# Substitutions in a minibinder against a bacterial formyltransferase

A loop phenylalanine, flanked by glycine and proline, stands out in the largely helical site considered here on bacterial phosphoribosylaminoimidazolecarboxamide formyltransferase. The design is a 78-residue helical minibinder. All structures and effects on binding are computed, not measured, and reflect how a structure prediction model rates the interface.

Target sequence: MFPVRRALLSVTDKTGLAEFGKGLRELNVELLSTGGTAKALRDAGIDITEVSDYTGFPEMLDGRVKTLHPKIHGGILGIRDNQAHVSTMAKHGIEPIDMVVVNLYAFAKTVARPGCTLEDAIENIDIGGPTLIRAAAKNNRFVAVVTDPSDYPEVLKEMQARKGSVSRKTSLELACKAFCSTSSYDANICEYLTGVTSHK

Starting binder sequence: GLMEEFKKRLRELEKWFNEEAENAETVEEIEEAMVKAYFEAFVFIKDKGLDPYDPEVVEALEEFLKKLLKKAKRLIMR

Here is the predicted structure of the unmutated complex.
Amino acid sequence: MFPVRRALLSVTDKTGLAEFGKGLRELNVELLSTGGTAKALRDAGIDITEVSDYTGFPEMLDGRVKTLHPKIHGGILGIRDNQAHVSTMAKHGIEPIDMVVVNLYAFAKTVARPGCTLEDAIENIDIGGPTLIRAAAKNNRFVAVVTDPSDYPEVLKEMQARKGSVSRKTSLELACKAFCSTSSYDANICEYLTGVTSHK
Amino acid sequence: GLMEEFKKRLRELEKWFNEEAENAETVEEIEEAMVKAYFEAFVFIKDKGLDPYDPEVVEALEEFLKKLLKKAKRLIMR
Repeated sequence: MFPVRRALLSVTDKTGLAEFGKGLRELNVELLSTGGTAKALRDAGIDITEVSDYTGFPEMLDGRVKTLHPKIHGGILGIRDNQAHVSTMAKHGIEPIDMVVVNLYAFAKTVARPGCTLEDAIENIDIGGPTLIRAAAKNNRFVAVVTDPSDYPEVLKEMQARKGSVSRKTSLELACKAFCSTSSYDANICEYLTGVTSHK
Repeated sequence: GLMEEFKKRLRELEKWFNEEAENAETVEEIEEAMVKAYFEAFVFIKDKGLDPYDPEVVEALEEFLKKLLKKAKRLIMR
């Protein structure tokens, strides 16, 4: 079991987002968000902290690199019972992020659109999202990674029953699904590029 | 000055990233190198007291990150 006190929410698919966000706030979870996710949460009346306010760095490249910021990545990767990690985090003002709610933009849907060029496909490759998901899933002892909106009700129900905590079993199951989602994303990119290079 | 030192540091980090990414065997390794390079730029800004909202700092950091993203995407293509 580990408590969730701070969550990063960055989703393309906003299904169930407002309900999940409200439930997390009722459990006093600080919500970090930016862009369209932050707008959707604010429009639903949910208090969030903008990532740029949290990091003290402005949004760059229209937010395409926000998840690469050290306060975000380091907060996810920090092994809470490793003193060297804890010391480095404290030195640089990096606080733990205990939950990551992220889903990847469907690359296959982008490249299936009429008129999608190779250049369009490359520009739509998500670098930050898979990095964020993998980081959280690797650290599932201390971080819950939620990639599938259909899991929001069960995760919230468990946290409500457990005073804001997530069990190790649930976190590991979420991490498994997260690794599968990044593997599928990479496979879709590979399939597209293989098709382009093999195109007659 | 300090801004010139920052730009020099960014060029060193870009060179380091290019070498790491060229030798990477997986997309994950390229992404990790990007995170490390950004972390080192962050550490420089914080340790040297640069203002991350200074337009010159923002512009230099954005150009740096854009170059890393372009290189990473190109390598994923291979």

Each variant is built on the running best and compared with it. All substitutions are in the binder.

## p.Lys46Gln

The helix 2 substitution p.Lys46Gln is predicted to strengthen binding. The starting design cannot be placed reliably on the target, whereas here Gln46 rests against target His92 and hydrogen-bonds to both its side chain and its backbone. A neutral amide, able to donate and accept hydrogen bonds, plausibly suits this histidine better than lysine does. Gln46 is carried forward.

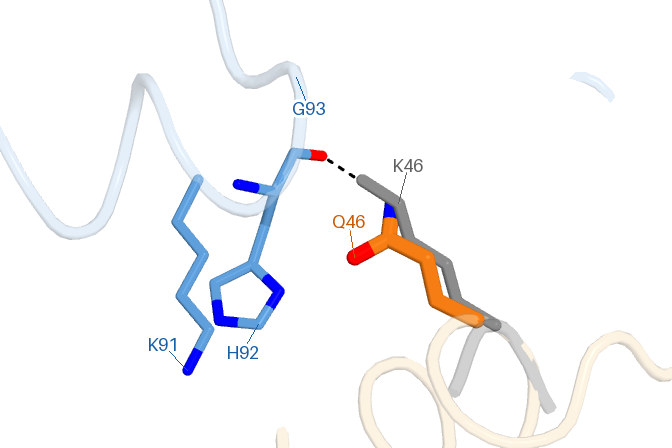
The p.Lys46Gln site, with the old side chain in gray, the new one in orange and target Lys91, His92 and Gly93 in blue. The close-ups each come from a single predicted structure, whose polar contacts are dashed; the text goes by what most predictions agree on, which may be fewer bonds.

## p.Phe42Val and p.Lys66Ile

Together, p.Phe42Val and p.Lys66Ile are inferior by the score. In the running best, Phe42 on helix 2 lies against target Phe57, His69, Pro70, Lys71 and His92, while Lys66 on helix 3 touches target Leu61. The variant has no dependable binding mode and is dropped. Valine may be too small to replace the ring, but the two effects cannot be separated.

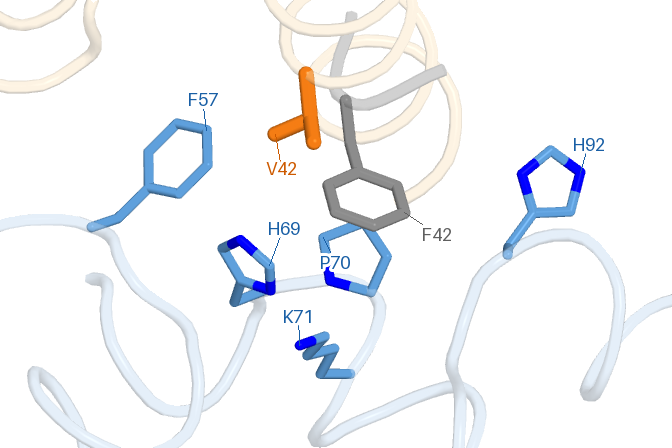
The p.Phe42Val site among target Phe57, His69, Pro70, Lys71 and His92.

## p.Leu69Asp

On helix 3, p.Leu69Asp is predicted to be highly damaging. Leu69 packs against target Val65 and Ile127, and with aspartate the binder is no longer placed with confidence. The likely cause is the cost of burying a carboxylate between aliphatic side chains. Leucine stays.

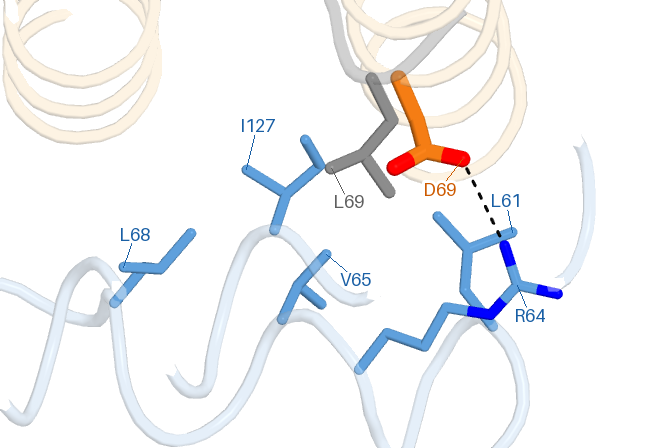
The p.Leu69Asp site with target Leu61, Arg64, Val65, Leu68 and Ile127.

## p.Glu62Leu

The substitution p.Glu62Leu is predicted to destabilize the complex greatly. Glu62, on helix 3, lies along target loop residues Met60 and Leu61 and hydrogen-bonds to the Leu61 backbone. Leucine matches these neighbors in hydrophobicity but cannot form that bond, which may explain why no reliable complex emerges. Glutamate is retained.

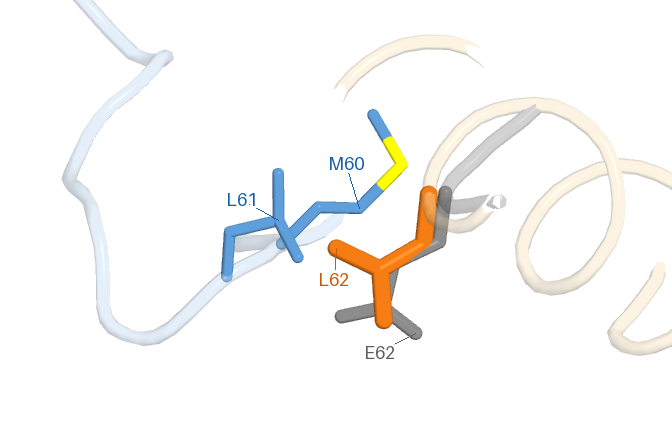
The p.Glu62Leu variant laid onto the earlier design's pose, beside target Met60 and Leu61.

## p.Met77Val

Near the end of helix 3, p.Met77Val is superior by the score. Methionine contacts target Ile122, Ile125 and Leu193, whereas valine keeps only Ile122 and Leu193. The contacts do not explain the gain, although a less flexible side chain may cost less to immobilize. Val77 joins the running best.

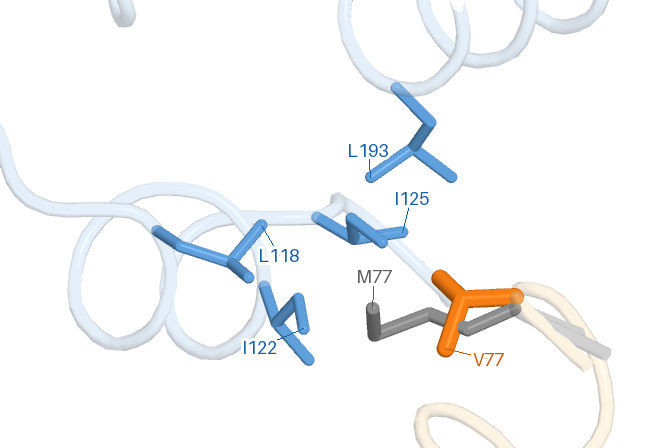
The p.Met77Val site with target Leu118, Ile122, Ile125 and Leu193.

## p.Glu31Tyr

Binding is predicted to weaken with p.Glu31Tyr. From helix 2, Glu31 forms a hydrogen bond with target Thr131 and a salt bridge with target Arg134. Tyrosine still touches both and also reaches Ile127 and Pro130, but it makes neither polar interaction. Broader packing apparently fails to compensate, and the running best is unchanged.

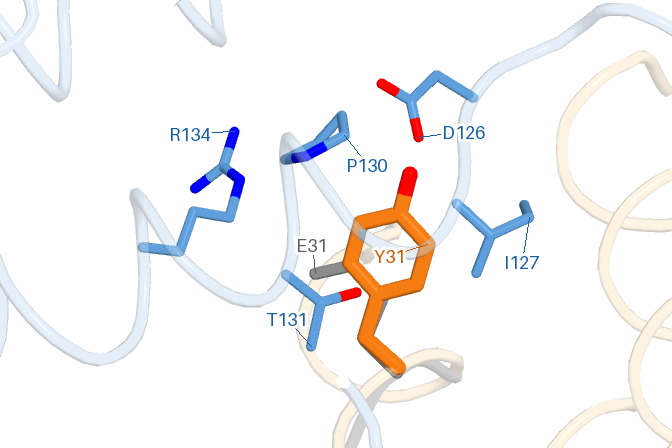
The p.Glu31Tyr site facing target Asp126, Ile127, Pro130, Thr131 and Arg134.

## p.Tyr38Gln

The p.Tyr38Gln variant is far inferior by the score. Tyr38, midway along helix 2, covers target Leu68, His69 and Pro70, and with glutamine the binder's placement becomes uncertain. A flexible amide probably cannot reproduce the broad, flat surface of the ring. Tyrosine is kept.

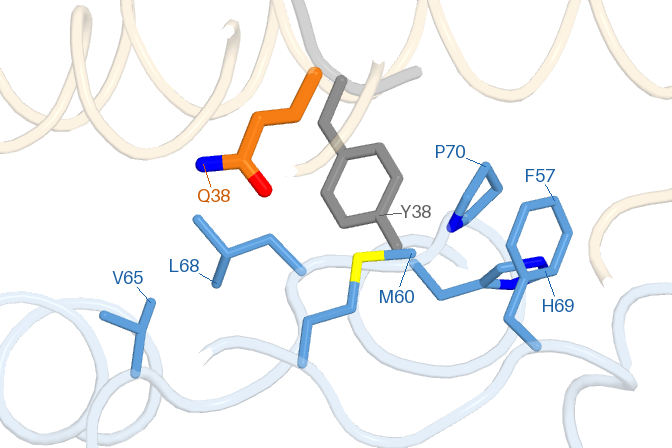
The p.Tyr38Gln site with nearby target residues, including Leu68, His69 and Pro70.

## p.Lys66Ala and p.Lys73Gln

The helix 3 pair p.Lys66Ala and p.Lys73Gln is predicted to stabilize the complex. Ala66 preserves the contact that lysine makes with target Leu61. Lys73 hydrogen-bonds to the backbone of target Glu123 and packs against Glu123, Ile125 and Ile127, but its positive charge sits close to target Arg64.

Gln73 hydrogen-bonds to the backbones of both Glu123 and Ile125 while packing against Ile122, Glu123 and Ile127. Relief of repulsion and the added bond offer a reasonable explanation, though neither substitution is tested alone. Both are carried forward.

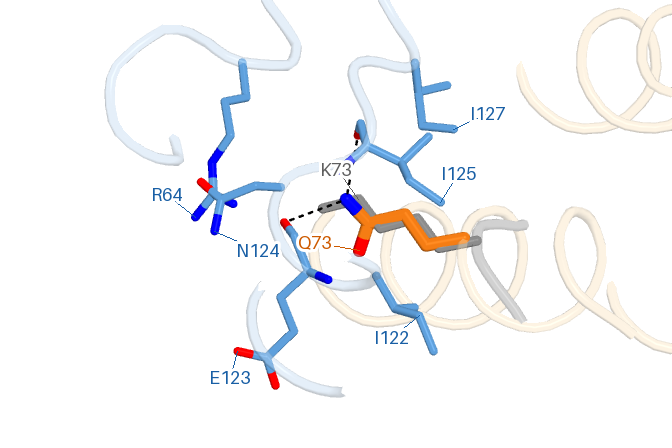
The p.Lys73Gln site with target Arg64, Ile122, Glu123, Asn124, Ile125 and Ile127.

## p.Glu62Arg

The charge reversal p.Glu62Arg is predicted to weaken binding. Arginine still touches target Leu61 but loses both the hydrogen bond to its backbone and the contact with target Met60. Taken with the leucine variant, this suggests that the loop favors a hydrogen-bond acceptor here. Glu62 remains.

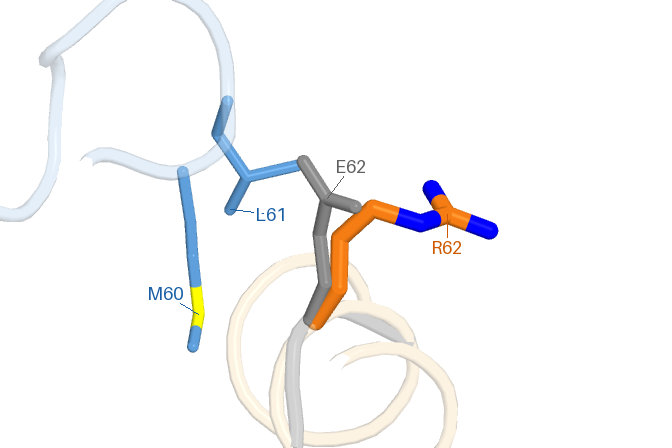
The p.Glu62Arg site next to target Met60 and Leu61.

## p.Val58Ser

Early in helix 3, p.Val58Ser is predicted to be tolerated, with essentially no change. Valine rests on target Pro58, whereas serine only grazes Pro58 and Met60, so this packing seems to contribute little. The running best keeps valine.

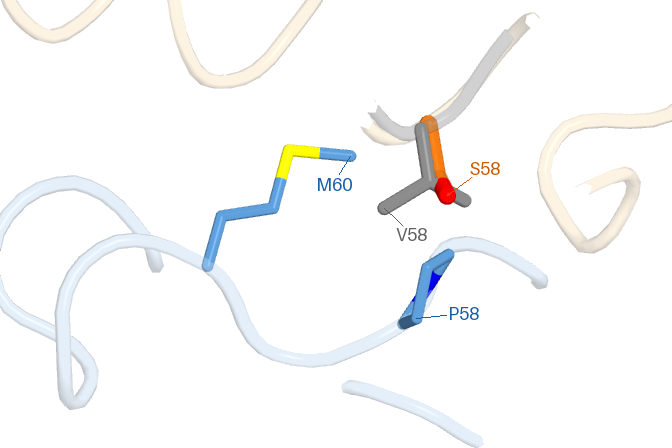
The p.Val58Ser site near target Pro58 and Met60.

## p.Glu31Trp and p.Leu65Met

Combining p.Glu31Trp with p.Leu65Met is predicted to be severely damaging. Tryptophan lacks the carboxylate through which Glu31 engages target Thr131 and Arg134, and methionine replaces a helix 3 leucine seated against target Met60 and Val65. No trustworthy arrangement of the complex results. Either change could be responsible, and neither is kept.

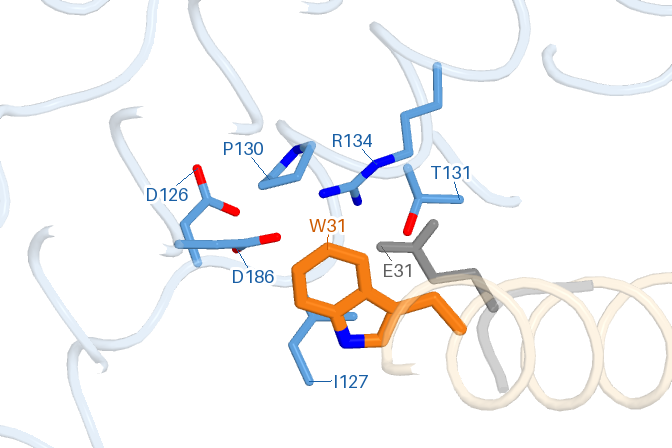
The p.Glu31Trp site with surrounding target residues, including Ile127, Pro130, Thr131 and Arg134.

## p.Glu31Ala

Truncation by p.Glu31Ala gives a variant that is inferior by the score. Alanine touches target Thr131 but forfeits the hydrogen bond and the salt bridge to Arg134, and binder Met34 also loses contact with target Leu68. Because both small and large replacements fare worse, the carboxylate probably matters more than size. Glu31 is retained.

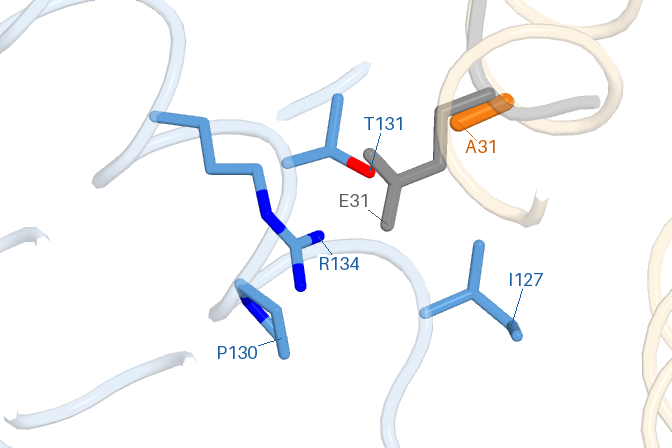
The p.Glu31Ala site opposite target Ile127, Pro130, Thr131 and Arg134.

## p.Glu32Arg and p.Arg74Pro

With p.Glu32Arg and p.Arg74Pro, the complex is predicted to be strongly destabilized. Both original residues form salt bridges, Glu32 with target Lys138 and Arg74 with target Glu119. Arginine at position 32 would face a like charge, and proline could distort helix 3. The variant cannot be positioned reliably and is discarded, with the share of each substitution unresolved.

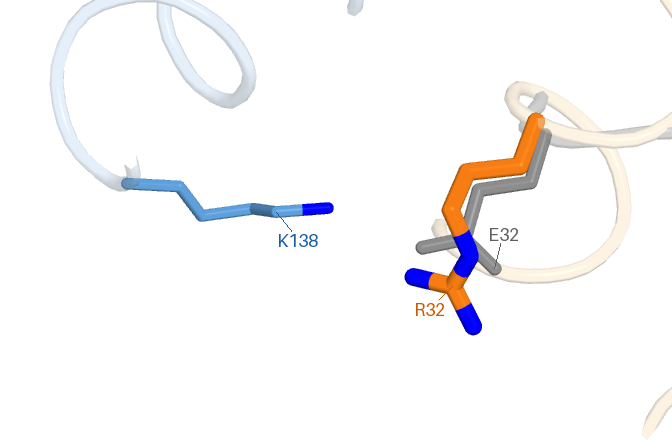
The p.Glu32Arg site near target Lys138, with the variant laid onto the earlier design's pose.

## p.Leu69Val

By the score, p.Leu69Val is about level with the running best. Leu69 now packs against target Arg64 and Ile127, whereas valine merely brushes Val65 and Ile127. Set against the aspartate result, this implies that nonpolar character counts for more than reach. The substitution is not adopted.

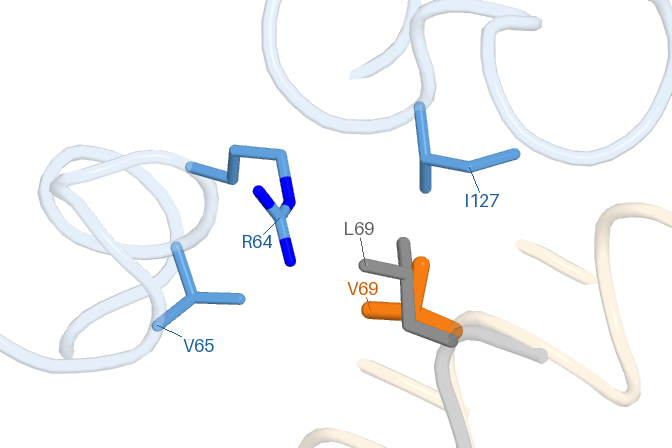
The p.Leu69Val site with target Arg64, Val65 and Ile127.

## p.Met34Phe and p.Val58Ser

Pairing p.Met34Phe with p.Val58Ser is predicted to be advantageous. On helix 2, Met34 contacts target Leu68 and Ile127, while phenylalanine contacts only Leu68. Ser58 again skims target Pro58 and Met60, and binder Leu65 loses its contact with target Val65.

Since p.Val58Ser alone makes little difference on the same background, Phe34 is the likelier source of the gain. Its rigid ring may fit Leu68 better, but the contacts themselves do not account for the result. Both substitutions are kept.

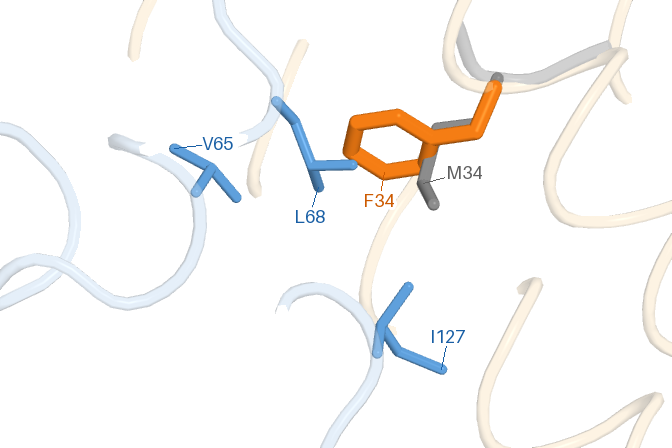
The p.Met34Phe site beside target Val65, Leu68 and Ile127.

## The resulting design

The best design overall carries p.Met34Phe, p.Lys46Gln, p.Val58Ser, p.Lys66Ala, p.Lys73Gln and p.Met77Val. It is far superior to the start by the score, and its interface is predicted with confidence.

Final binder sequence: GLMEEFKKRLRELEKWFNEEAENAETVEEIEEAFVKAYFEAFVFIQDKGLDPYDPEVSEALEEFLAKLLKKAQRLIVR

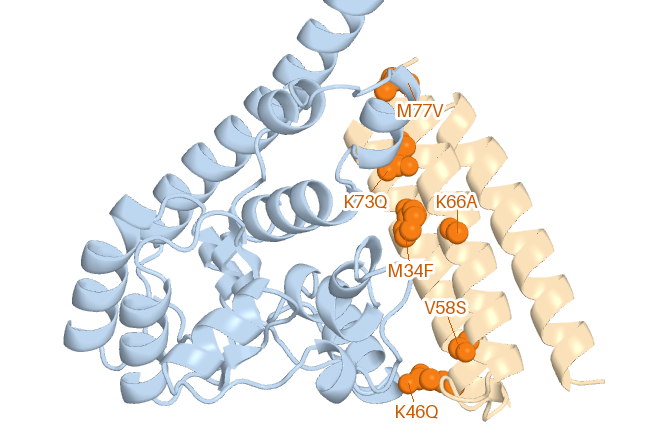
The whole final complex, with the target in pale blue, the binder in pale orange and side chains that differ from the start as orange spheres.

## What this target wants from a binder

The predictions favor a nonpolar face spanning helices 2 and 3. Aromatic rings at binder positions 34, 38 and 42 cover the target surface around Phe57, Leu68, His69 and Pro70, with the most direct evidence for Tyr38. Position 69 accepts leucine or valine near target Ile127, and position 77 prefers valine to methionine against Ile122 and Leu193. Position 58 tolerates valine or serine.

Around this face, the predictions favor specific polar partners: glutamate at position 31 for target Thr131 and Arg134, glutamate at 62 for the Leu61 backbone, and glutamine at 46 for His92. Glutamine at 73, which bonds to the target backbone at Glu123 and Ile125, and glutamate at 32, which pairs with Lys138, are supported only by double substitutions.

The predictions argue against placing a carboxylate at position 69, removing the central rings, or trading the polar bonds at 31 and 62 for hydrophobic bulk. More tentatively, they disfavor proline within helix 3 and positive charge beside target Arg64 or Lys138.